The target is the Tetracyclin repressor-like C-terminal domain-containing protein from Paracoccus, possibly one domain of a longer protein.

Target sequence: MASQGNLYQTLVMAAKEHLDRTGRLPDSVAALASLAKVDLKDAQQIFASPQAIYDGLIYQGVILLNDALREGVLETDSQDPVSQLRALAEGYGEWAERNPALFRLLSEGLNQPMAEDGTLHRYTLSMRELFLRKLTEMRDLGILAKDTDLNDLLLVLHALVKGANTLFTTRSFDPWLHGDSRSSRLLTRIVFDEFINGILRSHAPVSEHAD
Starting binder sequence: MKIKLSEKEIEKLEKIEEEFKKIYHKISELQKEAFNNGNFDEADYLFFILDDILDIILDIRSLI

Folding the sequences together gives this model.
Amino acid sequence: MASQGNLYQTLVMAAKEHLDRTGRLPDSVAALASLAKVDLKDAQQIFASPQAIYDGLIYQGVILLNDALREGVLETDSQDPVSQLRALAEGYGEWAERNPALFRLLSEGLNQPMAEDGTLHRYTLSMRELFLRKLTEMRDLGILAKDTDLNDLLLVLHALVKGANTLFTTRSFDPWLHGDSRSSRLLTRIVFDEFINGILRSHAPVSEHAD
Amino acid sequence: MKIKLSEKEIEKLEKIEEEFKKIYHKISELQKEAFNNGNFDEADYLFFILDDILDIILDIRSLI
Repeated sequence: MASQGNLYQTLVMAAKEHLDRTGRLPDSVAALASLAKVDLKDAQQIFASPQAIYDGLIYQGVILLNDALREGVLETDSQDPVSQLRALAEGYGEWAERNPALFRLLSEGLNQPMAEDGTLHRYTLSMRELFLRKLTEMRDLGILAKDTDLNDLLLVLHALVKGANTLFTTRSFDPWLHGDSRSSRLLTRIVFDEFINGILRSHAPVSEHAD
Repeated sequence: MKIKLSEKEIEKLEKIEEEFKKIYHKISELQKEAFNNGNFDEADYLFFILDDILDIILDIRSLI
């Protein structure tokens, strides 16, 4: 029987395990309480509704993702913004690999309207600003041409990540990915690697054209 | 990043960066405890405190 002292974690873990196993969240707080082997009254004090379960998992996922991104940057050489940008990408991929249920849920949940100035909205912007900071440093150091429009690069990155996330969640029936068993981590890495390598070529300060 | 500092000044900034990283991780532990207990308002405040500390660390790095 789960301890009452950390009831929130017990419920979140049960919901995550159910999501991972079935692809769906529990239909009710009563179903969650049964899965977690806790009293319904206690579960209702933590999650008042199925929507609250969903919101709690999204929140957990975004916090863990931001943590992975931040640690990636902190552990990387301070003198190399390209390496730090790759570390952001690796942090994202490691998070997705360690959190497959949350990765699926976030891929769907971040495509829905967010409350302006709400917590999820601000967490999403914090991630954007971290990527923008590294691209800005690359341009300031002359790794990217001085006239590079960094907001355009962020738009491209955002589109590629959302596209990869969508492909991952629909891969079982996507004709382009038939028989493709690659992990969410590998798919994410491909997207980030092509983006980073592409912008390093396309936006380099060029003194001669490529052959 | 274009600011030129002496070797001694860089060494001092590296030590200060390390102190901020220690503070970052202490507050990160508090934030994890808050969200594991369902204290979403506390976790939210701590998230943005961490965001600010990270900016300080990255600003210091840009000087080194």

Nothing here was tested at the bench: the structures are computed, and every effect on binding is a model's prediction.

So, the L58N variant versus the parent sequence, which at this point was the starting design: the two were predicted to bind about equally. Binder residue 58 sits late in helix 2, facing the target's R133 and K134. L58 packed on R133, and its backbone hydrogen-bonded to the same residue. N58 kept the packing, gave up the backbone bond and formed a hydrogen bond to K134. A polar side chain probably suits this charged patch about as well as a greasy one, with one contact traded for another. The parent sequence stayed as it was.

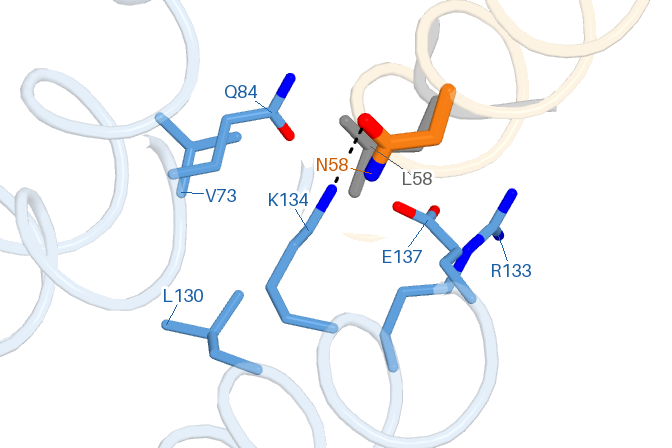
Close-up of L58N, with the old side chain in gray, the new one in orange and target residues V73, Q84, L130, R133, K134 and E137 in blue. Here and below, any dashes link polar atoms that lie close in one sampled model; the text follows the consensus of the predictions, so the two can differ.

The pair K21R and L58Y was worth a look, because it was predicted to impair binding to the target severely. K21, in helix 1, had made only slight contact with the target's L74, while L58 held its place against R133. In the variant, the model could not place either new side chain with confidence, so there are no new contacts to read. Tyrosine's bulk at 58 may have been hard to accommodate, but the two substitutions were made together and neither can be blamed alone. Neither was kept.

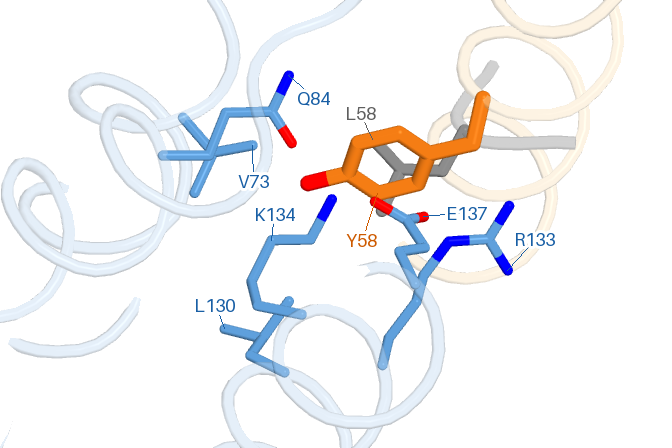
Close-up of L58Y, drawn with target residues V73, Q84, L130, R133, K134 and E137.

The S62M variant probably bound more strongly, by the model's estimate, and the gain was a plain one. Residue 62 lies near the end of helix 2, where the serine had no lasting contact with the target. M62 packed on the target's E137 and L141. The likely reason is that a longer, hydrophobic side chain could cover L141 where serine was too short to reach. M62 was carried forward into the parent sequence.

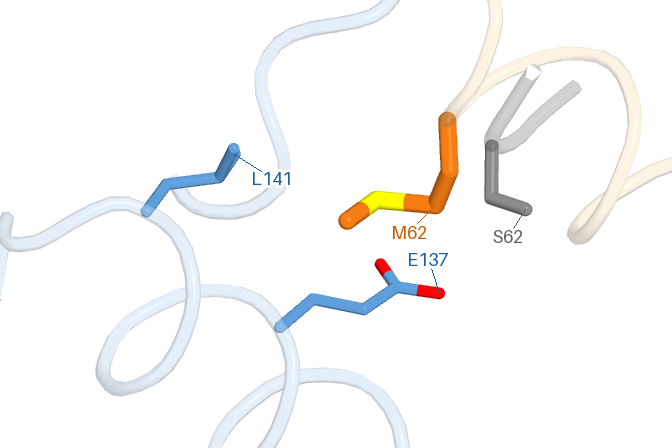
Close-up of S62M, drawn with target residues E137 and L141.

With K21I and Y24D swapped in, the binder ended up a much weaker one, according to the prediction. Both residues are in helix 1. K21 had hydrogen-bonded through its side chain to the backbone of the target's L74, and I21 made no steady contact. Y24 had packed on R70 and L74; D24 formed a salt bridge with R70 but no longer covered L74. The binder's H25 and D44 also lost hydrogen bonds, to E71 and Y123, while S28 gained one to D67. A small acidic side chain is a poor match for hydrophobic L74, which may explain part of the drop, though the two effects can't be separated. The parent sequence was unchanged.

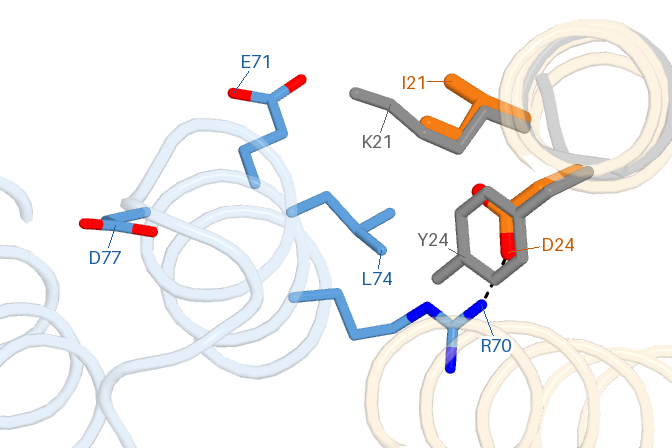
Close-up of Y24D and K21I, drawn with target residues R70, E71, L74 and D77.

Bearing the Y24W, K32I and D44E substitutions, the binder was predicted to bind the target less strongly. W24 packed on R70 and L74 just as Y24 had. In helix 1, I32 lost the lysine's salt bridge with D67 and was left with only light contacts. In helix 2, E44 kept the salt bridge with R122 but exchanged a hydrogen bond to Y123 for one to T119. Isoleucine can't pair with an acid as lysine does, which may have contributed, but nothing isolates one substitution from the others. All three were dropped.

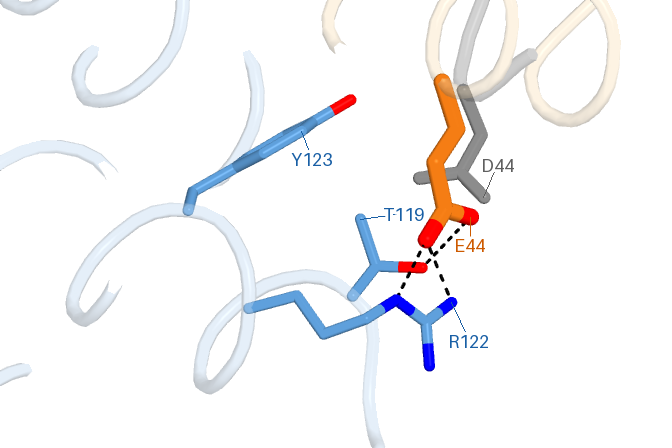
Close-up of D44E, drawn with target residues T119, R122 and Y123.

Two changes were made to the binder: Q31K and L58S. The predicted outcome for binding was an improvement. Q31, in helix 1, had only brushed the target's I63; K31 formed a salt bridge with D67, taking over from K32, which lost its own. S58 still packed on R133 and added a hydrogen bond to K134, much as N58 had done. Lysine's positive charge plausibly suits acidic D67 better than neutral glutamine does. The credit remains shared, although the similar contacts of N58 had brought no clear gain alone. Both substitutions joined the parent sequence.

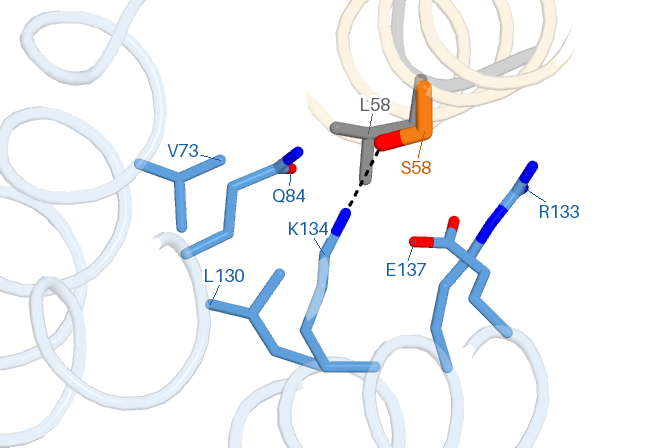
Close-up of L58S, drawn with target residues V73, Q84, L130, R133, K134 and E137.

So, the R61T variant versus the parent sequence: the variant was predicted to bind far more weakly. R61 sits near the end of helix 2, and its side chain had hydrogen-bonded to the backbone of the target's V73, L74 and T76 and to Q84. T61 made none of those bonds and only packed on Q79. Threonine is shorter and uncharged, so it probably couldn't replace the arginine's several polar contacts. With just one substitution in play, the loss can be pinned to this position. R61 was retained.

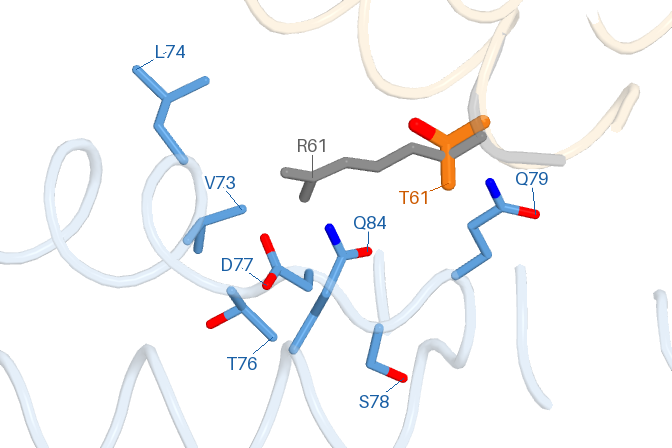
Close-up of R61T, drawn with target residues V73, L74, T76, D77, S78, Q79 and Q84.

The combination of H25Y, F35Y and D55S was worth a look, because it was predicted to improve binding to the target. In helix 1, H25 had touched E71 and L74 only lightly; Y25 packed on both and hydrogen-bonded to E75. Y35 kept all of F35's packing, on Y8, Y59, Q60 and I63. In helix 2, S55 replaced a salt bridge with R133 by hydrogen bonds to it from both backbone and side chain. Tyrosine can offer an aromatic face and a polar group at once, which may be why it suited position 25, but the three shared the gain. All were carried forward.

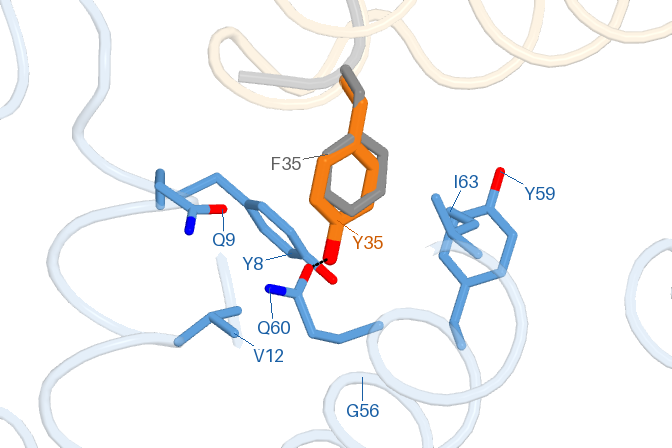
Close-up of F35Y, drawn with target residues Y8, Q9, V12, G56, Y59, Q60 and I63.

The D51N variant probably bound about as strongly as the parent sequence, on the model's reckoning. D51, midway along helix 2, had formed a salt bridge with the target's R70. N51 instead hydrogen-bonded to R70 and S126. Y24 and F48 picked up packing contacts, while Y35, F40 and I64 each lost one. Asparagine is similar in size to aspartate and still polar, so its hydrogen bonds may have made up for the missing charge. D51 was left in place.

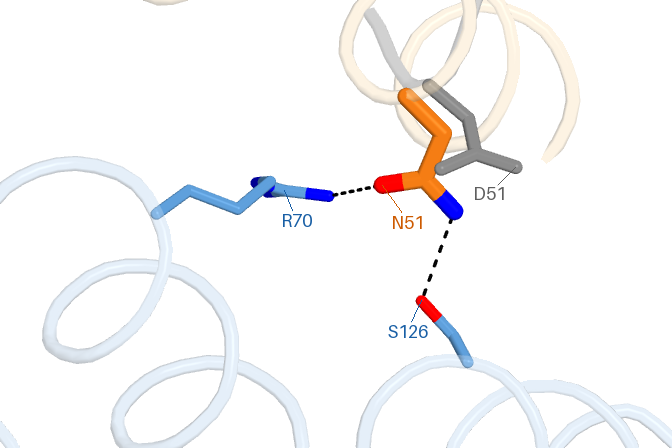
Close-up of D51N, drawn with target residues R70 and S126.

With I64M swapped in, the binder was predicted to end up binding much like the parent sequence. Residue 64 is the last in the chain, in a loop beyond helix 2. Isoleucine and methionine alike packed on the target's Q79, and the binder's Y35 gained a hydrogen bond to Y8. Trading one hydrophobic side chain for another probably changed little at this edge of the interface. I64 stayed.

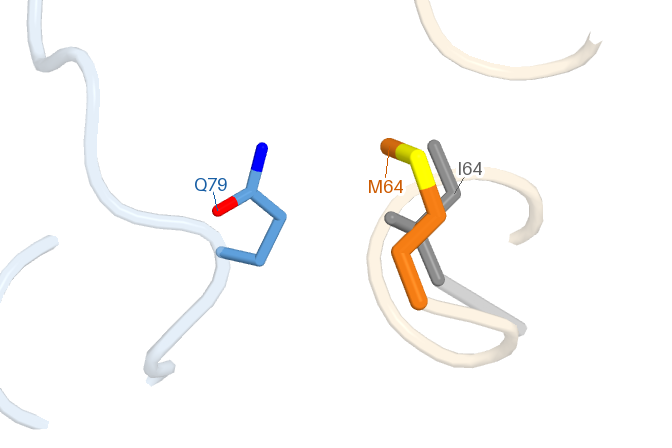
Close-up of I64M, drawn with target residue Q79.

Bearing the A43W substitution, the binder was predicted to bind the target far less strongly. A43, early in helix 2, had only grazed the target's Y123. W43 packed on both I63 and Y123, so the direct contacts increased, while D44 lost its hydrogen bond to T119. The contacts alone don't account for so large a drop. One possibility is that the space beside alanine was too tight for a tryptophan. A43 was kept.

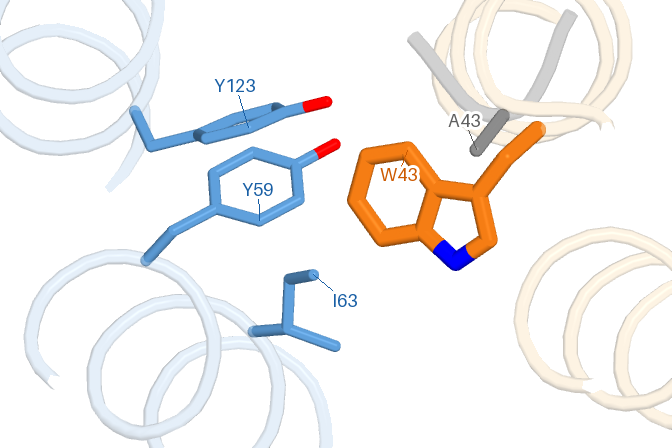
Close-up of A43W, drawn with target residues Y59, I63 and Y123.

A single change was made to the binder: I57M. The predicted outcome for binding was a decline. I57, in helix 2, packed on the target's L74, and M57 did the same. The differences lay nearby: K21 no longer packed on L74, and R61 lost its hydrogen bond to Q84, while Y24 and D44 gained packing on R70 and T119. Methionine's longer, more flexible side chain may have filled this spot less neatly, disturbing its neighbors. The parent sequence did not change.

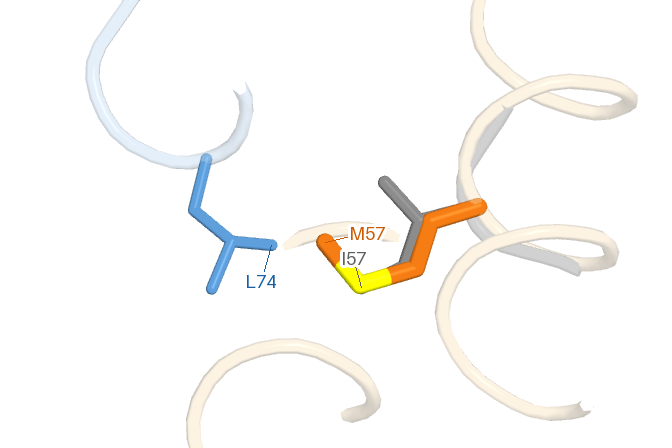
Close-up of I57M, drawn with target residue L74.

So, the variant with N36I and I57F versus the parent sequence: the variant was predicted to bind more weakly. I36, at the end of helix 1, packed on the target's Q9 as N36 had, and F57 still packed on L74. Around them, K21 lost both its packing on L74 and its hydrogen bond to that residue's backbone, and R61 again lost its bond to Q84. Phenylalanine's larger ring may have crowded the area around L74, but a cost from N36I can't be excluded. Both substitutions were set aside.

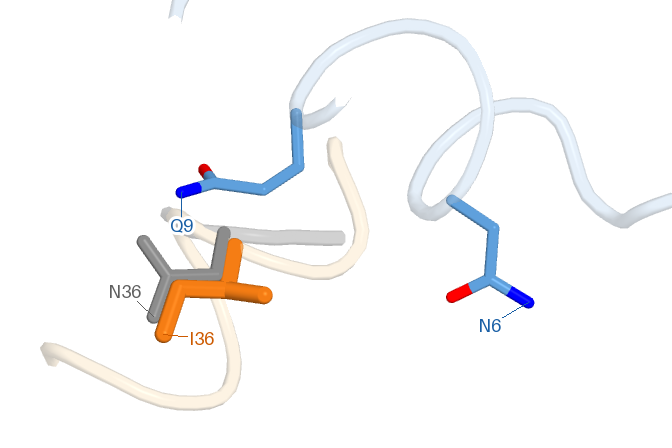
Close-up of N36I, drawn with target residues N6 and Q9.

The trio K21I, Y25F and R61K was worth a look, because it was predicted to impair binding to the target. I21 kept only a light touch on L74, losing the lysine's backbone hydrogen bond and its salt bridge with E75. F25 still packed on E71 and L74 but lacked the tyrosine's hydrogen bond to E75. K61 bonded to Q79 rather than to Q84 and the backbone of V73 and L74. Each substitution removed polar contacts, which fits the decline without showing which mattered most. None was adopted.

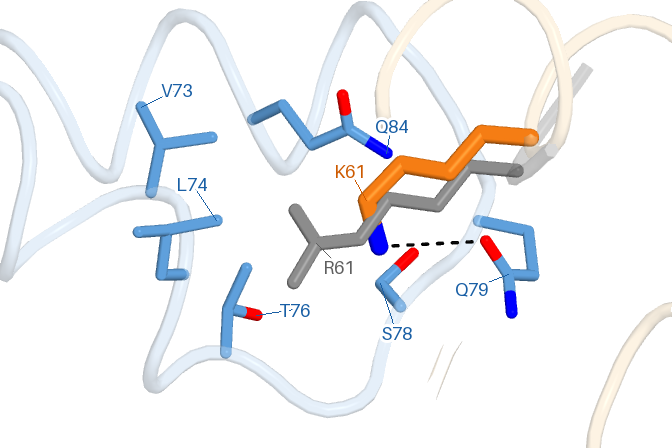
Close-up of R61K, drawn with target residues V73, L74, T76, S78, Q79 and Q84.

The K32T variant probably bound about as strongly as the parent sequence, as far as the model could tell. K32 had formed a salt bridge with the target's E71, whereas T32 made no steady contact. I64 also lost its packing on Q79. Threonine carries no charge to pair with E71, so the neutral result suggests that this salt bridge added little to the predicted affinity. K32 remained.

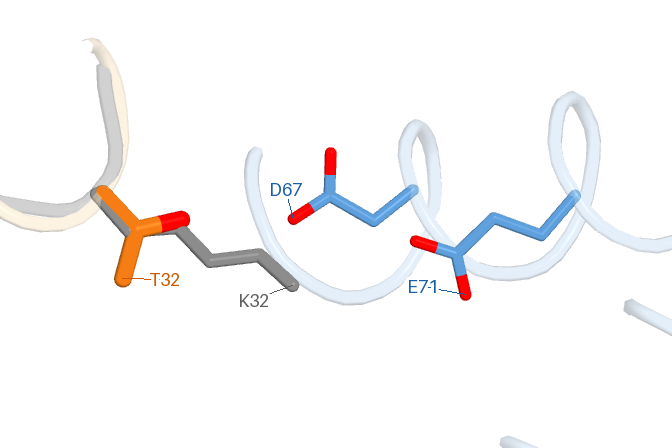
Close-up of K32T, drawn with target residues D67 and E71.

The overall best was therefore the parent sequence as it stood after H25Y, F35Y and D55S, which also carried S62M, Q31K and L58S. It was predicted to bind far more strongly than the starting design.

Final binder sequence: MKIKLSEKEIEKLEKIEEEFKKIYYKISELKKEAYNNGNFDEADYLFFILDDILSIISDIRMLI

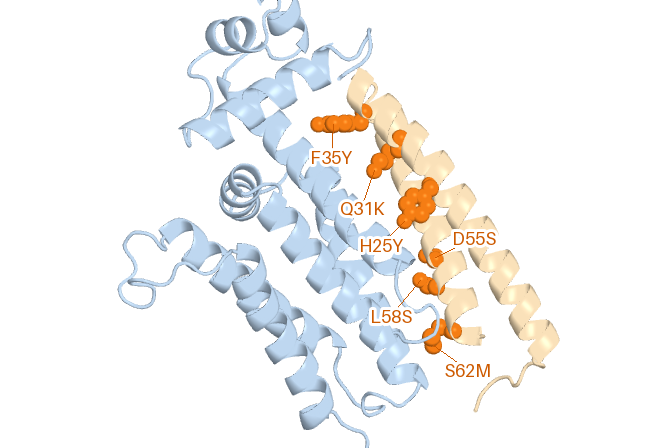
The whole final complex, with the target in pale blue, the binder in pale orange and the side chains that differ from the start as orange spheres.

What the predictions favor for this target is a binder that surrounds L74 with well-fitted side chains and meets the charged residues around it with polar partners. Position 61 is the clearest case: arginine reached the backbone of V73 and L74, threonine alone was very costly, and lysine appeared in a losing trio. Position 57 favors isoleucine, since methionine alone was worse and phenylalanine lost alongside N36I. Lysine at 21 and an aromatic residue at 24 look worth keeping, though every test of them came in combination.

Elsewhere, a hydrophobic side chain at 62 is favored to cover L141, and this was shown by a single substitution. Lysine at 31, facing D67, and tyrosine at 25, near E71, L74 and E75, both arrived in winning combinations, so their individual shares are uncertain. Position 58, against R133 and K134, accepted leucine, asparagine and serine, while tyrosine there belonged to a badly losing pair. Aspartate or asparagine served at 51, and isoleucine or methionine at 64. Position 32 tolerated threonine in the final background.

The main things to avoid are bulk at 43, where tryptophan was predicted to be very harmful despite added contacts, and the loss of arginine at 61. The binder's F40, F47, F48 and L54 also line the modelled interface, but they were never varied, so their importance is inferred from contacts alone.